# Minibinder design against coenzyme PQQ synthesis D

A methionine on a strand of the target, with aromatic rings of the starting binder gathered around it, is the most distinctive residue of this site. The target is coenzyme PQQ synthesis D from Thermodesulfobacteriota, and the binder is a 64-residue miniprotein. All structures and outcomes here come from a computer model, not from measurement.

Target sequence: MSWFSKRPPQPTIPRSEALNMVPVRNSGVQATSTPDGLVRLAYPLAIKPWFGRLAEKVNLWDQRPMIKRLELDEMGSFVWDRIDGQRSVRRIAGEFAAHYGLQPREAELSVTAFIKTIGQRGLIGLR

Starting binder: MRSREEFKRFFYRQYRRIMRNRGRSDRPFITISEEDVVEEFLKFWESNPGLSLDDYIDIMEDFL

Modelled complex:
Amino acid sequence: MSWFSKRPPQPTIPRSEALNMVPVRNSGVQATSTPDGLVRLAYPLAIKPWFGRLAEKVNLWDQRPMIKRLELDEMGSFVWDRIDGQRSVRRIAGEFAAHYGLQPREAELSVTAFIKTIGQRGLIGLR
Amino acid sequence: MRSREEFKRFFYRQYRRIMRNRGRSDRPFITISEEDVVEEFLKFWESNPGLSLDDYIDIMEDFL
Repeated sequence: MSWFSKRPPQPTIPRSEALNMVPVRNSGVQATSTPDGLVRLAYPLAIKPWFGRLAEKVNLWDQRPMIKRLELDEMGSFVWDRIDGQRSVRRIAGEFAAHYGLQPREAELSVTAFIKTIGQRGLIGLR
Repeated sequence: MRSREEFKRFFYRQYRRIMRNRGRSDRPFITISEEDVVEEFLKFWESNPGLSLDDYIDIMEDFL
């Protein structure tokens, strides 16, 4: 069991603070669309200190970065399309609520959970 | 002595364990292709045979 990780702590941001922040796409993320209009993301694994020790150990003259690939569903794609470095999370959640006919709190919970997830995965930064 | 098929069996066991432990709400609005992930890890394993199984598990936890 590895629930006690020796890796750096994952960032945590309270929902109220996250709502006021502005997400920005990481420049290393490649985005494409499926034929159905869903967003697909491809990006390299984030480099960690242990990776540097690993790289030294195995001499990486032909080693390439691992590529993570994700597909967003309709709701995730909607949010991703609105991550423009200008809209706050609160504004994105408001647009999400209006589009899907959700109560504001329900939309805020869903959008912040998604933003937290893709932030932890290194797909975005928060200002 | 480890083959690609042995690594795949190990990988899928750990992948399923990790995903089960994280639960259904861990990845809102996201789908991850198991095939894409295992192919990345096969290439990584073939290039890095000196890593322990625990090292692969730790990397899987971070990658997923």

Each step edits the incumbent, the best binder so far, and is compared with it. Edits carry forward only where stated.

1. E40F is predicted to destabilize the complex greatly. Binder Glu40, in helix 2, forms salt bridges with target Arg64 and Arg69 and hydrogen-bonds to the backbone of target Ile67. A phenyl ring can do neither, and the variant has no reliable placement.

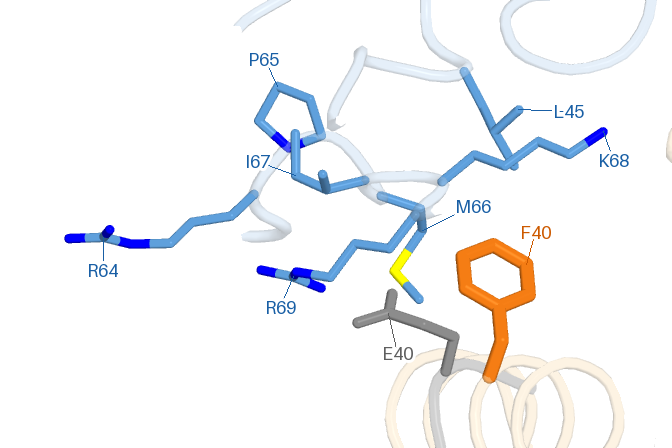
E40F near target Arg64, Ile67 and Arg69, with the old side chain gray, the new one orange and target residues blue. Throughout, dashed lines are the polar contacts of just the one model drawn; the description keeps to bonds found in a majority of the models.

2. I32H brings a large predicted loss of stability. Binder Ile32, in the loop before helix 2, rests against target Leu70. Histidine keeps that contact, so the cost may lie in setting a flat, polar ring against an aliphatic side chain.

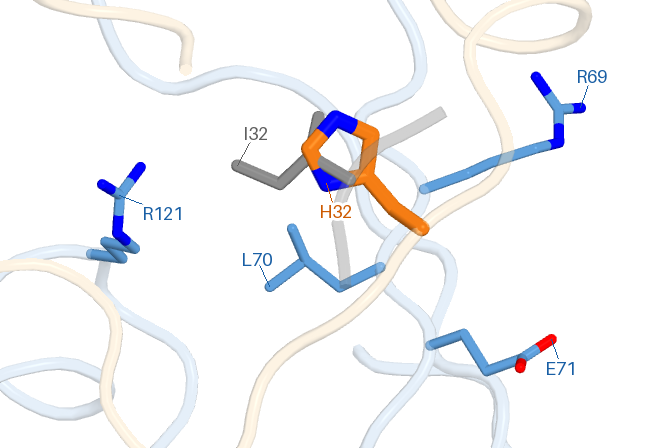
I32H beside target Arg69, Leu70 and Glu71.

3. Together, K43D and S47D are predicted to destabilize the complex. In binder helix 2, Asp43 turns a like-charge encounter with target Arg64 into a salt bridge, while Asp47 gives up serine's faint touch on target Gln63. The exchange looks favorable, so the contacts do not explain the result.

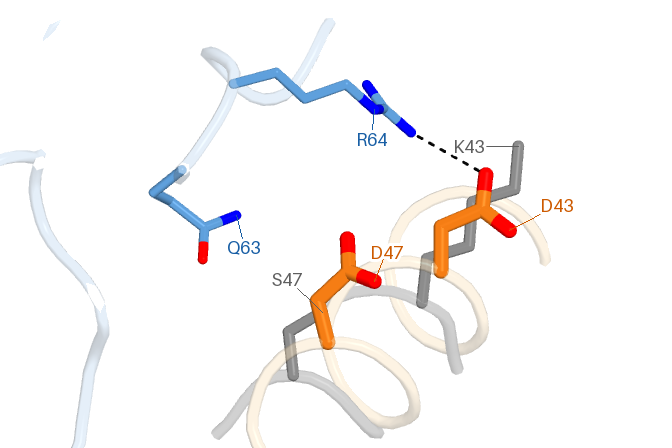
K43D and S47D with target Gln63 and Arg64.

4. With I32M, the modelled complex is much less stable. Binder Ile32 lies against target Leu70, whereas the methionine variant cannot be placed with confidence. Both side chains are nonpolar, which suggests that isoleucine's compact, branched shape matters too.

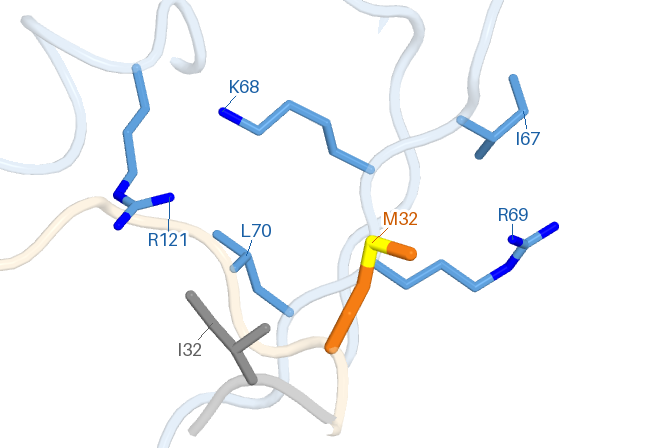
I32M laid onto the earlier design's pose, near target Arg69 and Leu70.

5. F29K with L51I is predicted to destabilize the complex severely. Binder Phe29 nestles among target Asp73, Met75, Gly76, Phe96, Ser110 and Phe114, and its backbone pairs with that of Asp73. Binder Leu51, in another loop, has no lasting target contact. The variant finds no dependable pose. A charge in that largely nonpolar pocket is the likelier cause, though the edits are not separated.

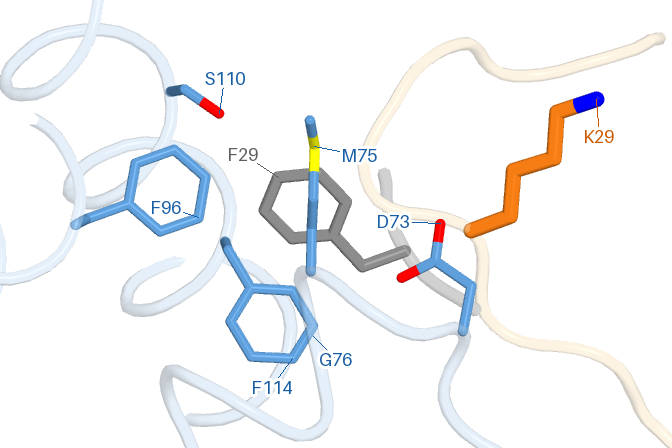
F29K among target Met75, Phe96 and Phe114.

6. F63M destabilizes the predicted complex. Binder Phe63, in helix 3, lies across target Leu45, Met66, Ile67 and Lys68, with a backbone hydrogen bond to Lys68. Methionine retains all but the Ile67 contact, and probably covers these strands less fully than a ring does.

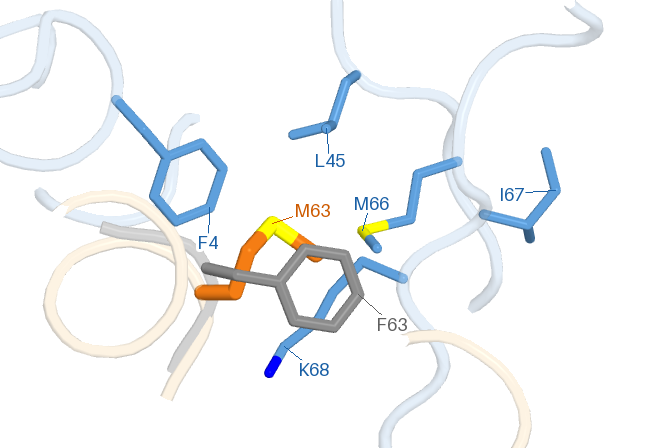
F63M against target Leu45, Met66, Ile67 and Lys68.

7. For K43H plus F63L, the prediction is a less stable complex. Binder His43 hydrogen-bonds to target Arg64, and binder Phe44 picks up target Val58. Binder Leu63, however, keeps only target Leu45 and Met66. Lost strand coverage would fit step 6, but either edit may contribute.

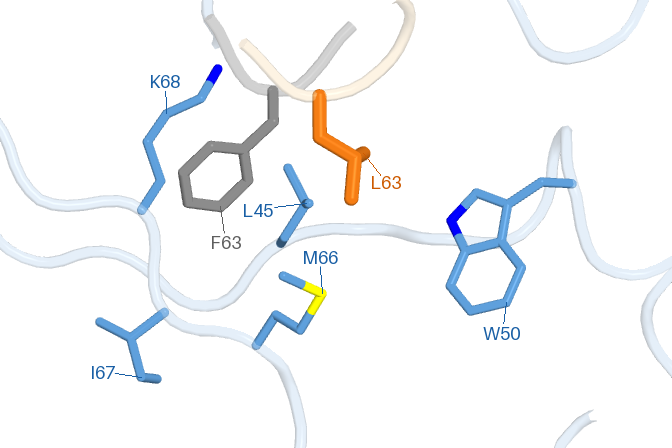
F63L with target Leu45, Met66, Ile67 and Lys68.

8. D26P and K43R are predicted to destabilize the complex sharply. Proline removes a glancing contact between binder Asp26 and target Thr117, which binder Pro28 also leaves. Binder Arg43, like lysine, holds a positive charge near target Arg64. Proline may distort the loop, although its effect is not isolated.

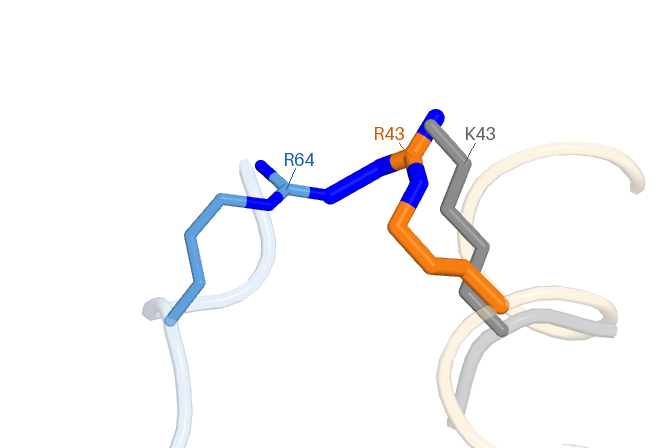
K43R beside target Arg64.

9. After I59E, predicted stability falls steeply. Binder Ile59, in helix 3, sits against target Trp50 and Leu54, while the variant has no trustworthy pose. These nonpolar neighbors presumably cannot repay a carboxylate for the water it must shed.

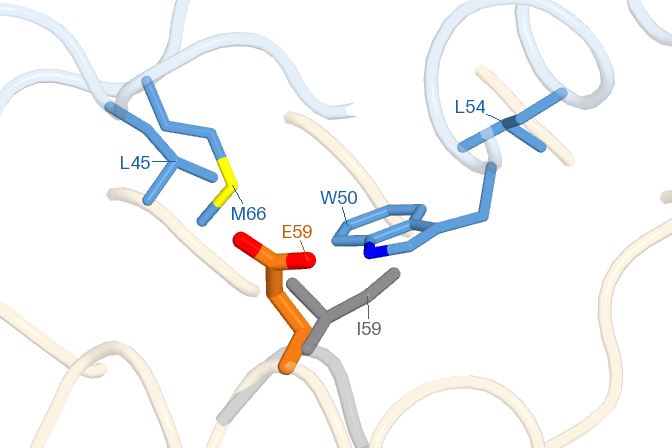
I59E laid onto the earlier design's pose, near target Trp50 and Leu54.

10. I32K strongly destabilizes the modelled complex. A flexible, charged chain replaces the binder's nonpolar partner for target Leu70, and the binding pose becomes uncertain. As with histidine and methionine, losing the branched hydrocarbon shape is a plausible cause.

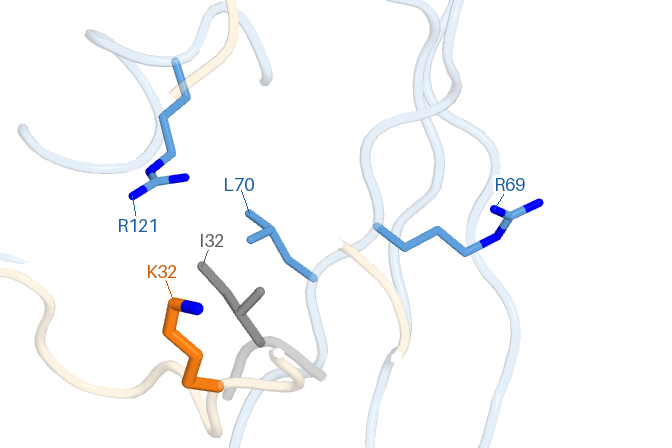
I32K with target Arg69, Leu70 and Arg121.

11. E40G combined with K43Q is expected to leave the complex far less stable. Glutamine removes the binder's positive charge near target Arg64, but glycine removes the carboxylate that bridges target Arg64 and Arg69, and may loosen helix 2. No reliable pose emerges. Step 1 points toward the loss of binder Glu40 as the cause.

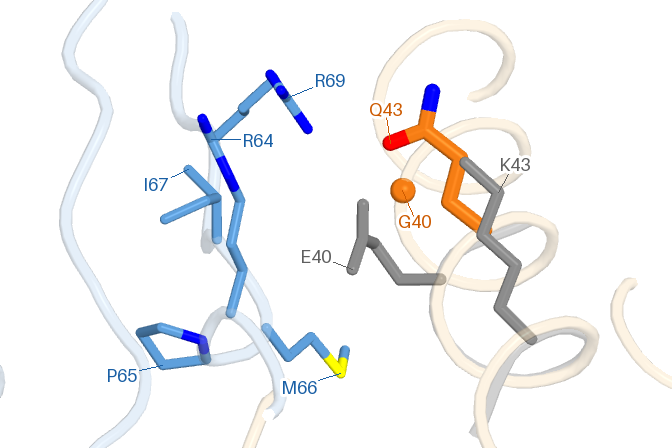
E40G and K43Q near target Arg64, Ile67 and Arg69.

12. E40W with L51V is predicted to destabilize the complex heavily. The variant cannot be placed securely. Binder Leu51 has no steady contact to lose, so suspicion again falls on position 40, where tryptophan cannot reproduce glutamate's pairing with the target arginines.

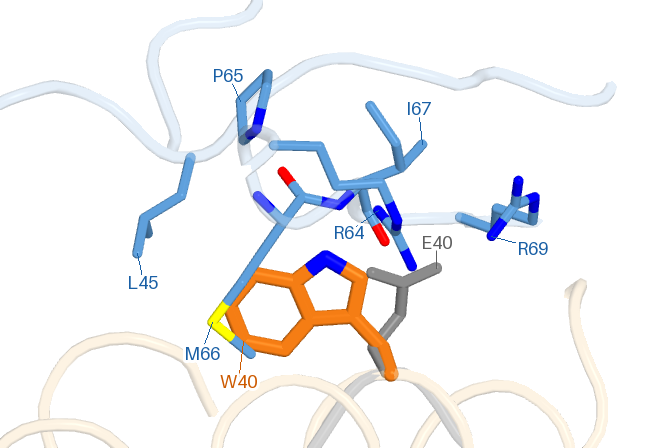
E40W laid onto the earlier design's pose, near target Arg64, Met66 and Arg69.

13. F63P lowers the predicted stability of the complex. The pose shifts, and binder residue 63 leaves the strands to touch target Arg7 and make a backbone hydrogen bond to target Arg121. Binder Asp62 gains a salt bridge with target Lys48, and binder Ile59 trades target Trp50 for Leu45. Binder Pro28 and Asn48 lose target Thr117 and Gln63, respectively. The new contacts apparently fail to make up for the old.

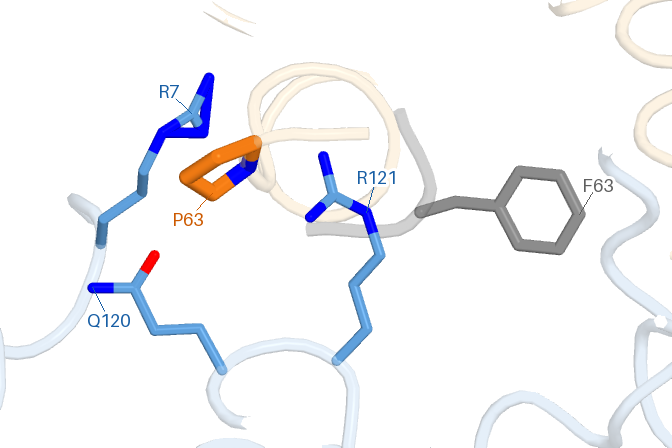
F63P with the old binder laid onto the new pose, near target Arg7, Gln120 and Arg121.

14. I59M is predicted to stabilize the complex, and the variant becomes the incumbent. Binder Met59 keeps isoleucine's contacts with target Trp50 and Leu54 and adds target Phe51. Its longer, flexible chain probably reaches further into this nonpolar patch, without the charge that glutamate brings.

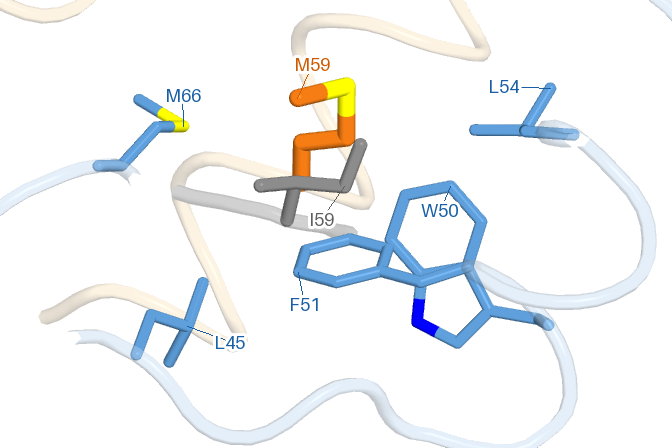
I59M among target Trp50, Phe51 and Leu54.

15. With P28M, the computed complex is destabilized. Binder Pro28 touches target Ala113 and Thr117, whereas methionine touches Ser110 and Ala113. Binder Ser25 and Asp26 gain backbone hydrogen bonds to target Thr117 and Arg121, respectively, so contacts alone leave the loss unexplained. Proline's rigidity may help position neighboring Phe29.

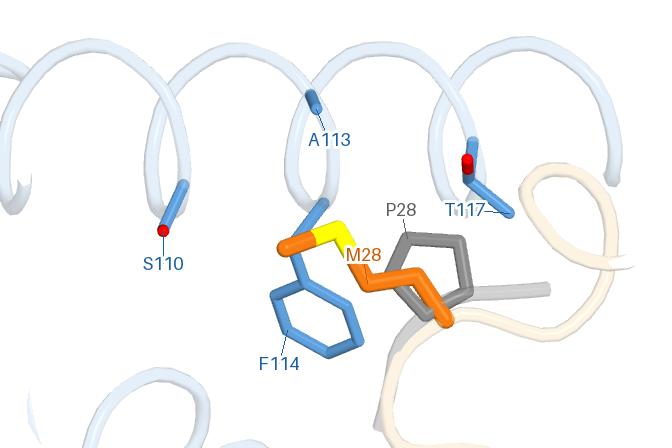
P28M beside target Ser110, Ala113 and Thr117.

16. D55E and D62Q together stabilize the predicted complex, and both join Met59 in the incumbent. In helix 3, binder Glu55 keeps aspartate's contact with target Leu54 and adds a salt bridge to target Lys57. Binder residue 62 leaves target Trp50 for the target's N-terminus, where glutamine hydrogen-bonds to the backbone of Met1 and Trp3 and lies against Ser2, Trp3 and Phe4. Binder Phe44, Asn48 and Leu51 gain target Ile47, Asn59 and Trp3, respectively, while binder Met59 loses target Trp50. Glutamate's reach and glutamine's ability to donate hydrogen bonds may both help, but neither edit is tested alone.

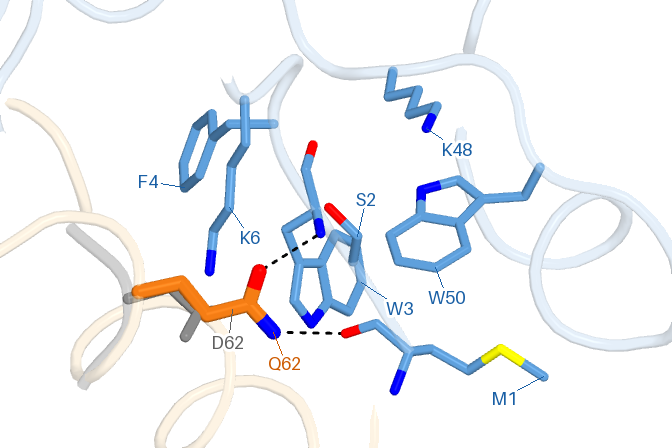
D62Q with target Met1, Ser2, Trp3, Phe4 and Trp50.

17. M59I is predicted to destabilize the complex greatly. Binder Met59 now contacts target Trp3, Phe4 and Ile47, of which isoleucine reaches only Ile47. Binder Phe44 also loses target Ile47, and binder Asn48 loses target Val58 and Asn59. This reversal suggests that methionine's reach supports the surrounding interface.

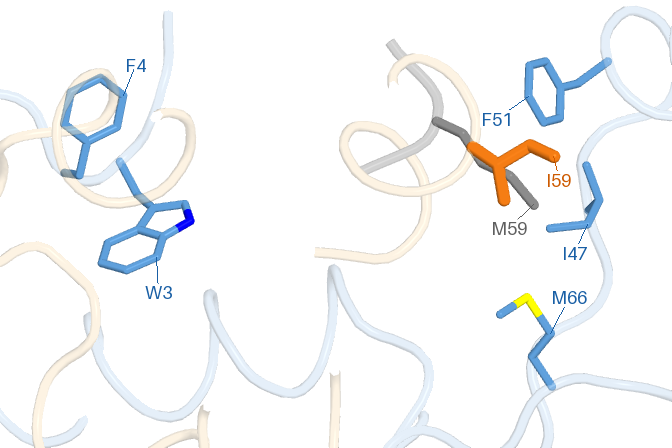
M59I near target Trp3, Phe4 and Ile47.

18. D26E with F63Y yields a far less stable complex in the prediction. Binder Glu26 lacks the salt bridge that Asp26 now makes with target Arg121, and only grazes target Thr117. Binder Tyr63 keeps the strand contacts and adds a hydrogen bond to the backbone of target Ile67, but loses target Phe4. Hydrogen bonds from elsewhere in the binder to target Met1, Trp3 and Asn59 also disappear. Either edit could be responsible.

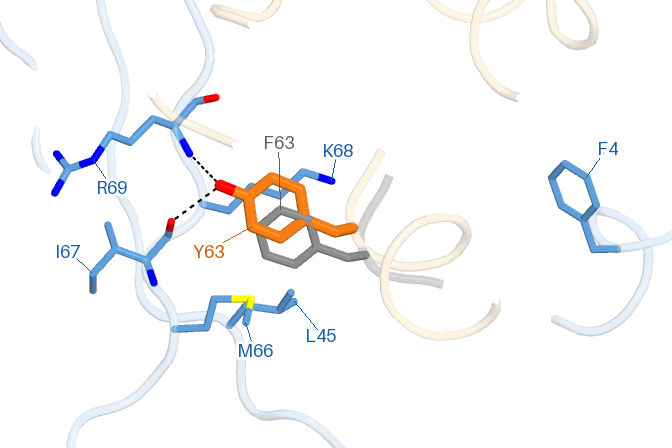
F63Y against target Phe4, Leu45, Met66 and Ile67.

The best design overall comes from step 16 and carries D55E, I59M and D62Q. It is predicted to form a much more stable complex than the starting binder, with a confidently modelled interface.

Final binder: MRSREEFKRFFYRQYRRIMRNRGRSDRPFITISEEDVVEEFLKFWESNPGLSLDEYIDMMEQFL

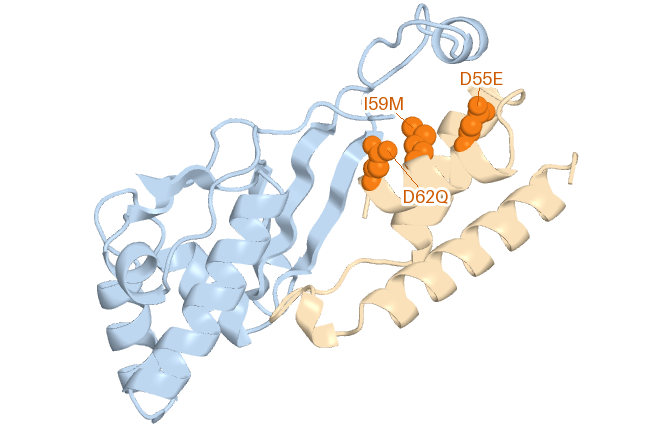
The final complex, with the target pale blue, the binder pale orange and side chains that differ from the start as orange spheres.

The predictions favor a binder loop with Pro28 against the target helix, aromatic Phe29 in the pocket by target Phe96 and Phe114, and branched, nonpolar Ile32 on target Leu70. In helix 2 they favor Glu40, which keeps its hydrogen bond to target Ile67 in the final model, though not its initial salt bridges. Helix 3 does best with long, nonpolar Met59 and with Phe63 across the strands around target Met66. Binder Glu55 and Gln62 are favored as a pair, facing target Lys57 and the target's N-terminal backbone.

The predictions disfavor charge at binder positions 32 and 59, and probably 29, as well as replacing Glu40 or the ring of Phe63. Binder Asp26 is safest left alone, although it is only changed alongside other edits. An added salt bridge or hydrogen bond is not enough by itself to signal a more stable predicted complex.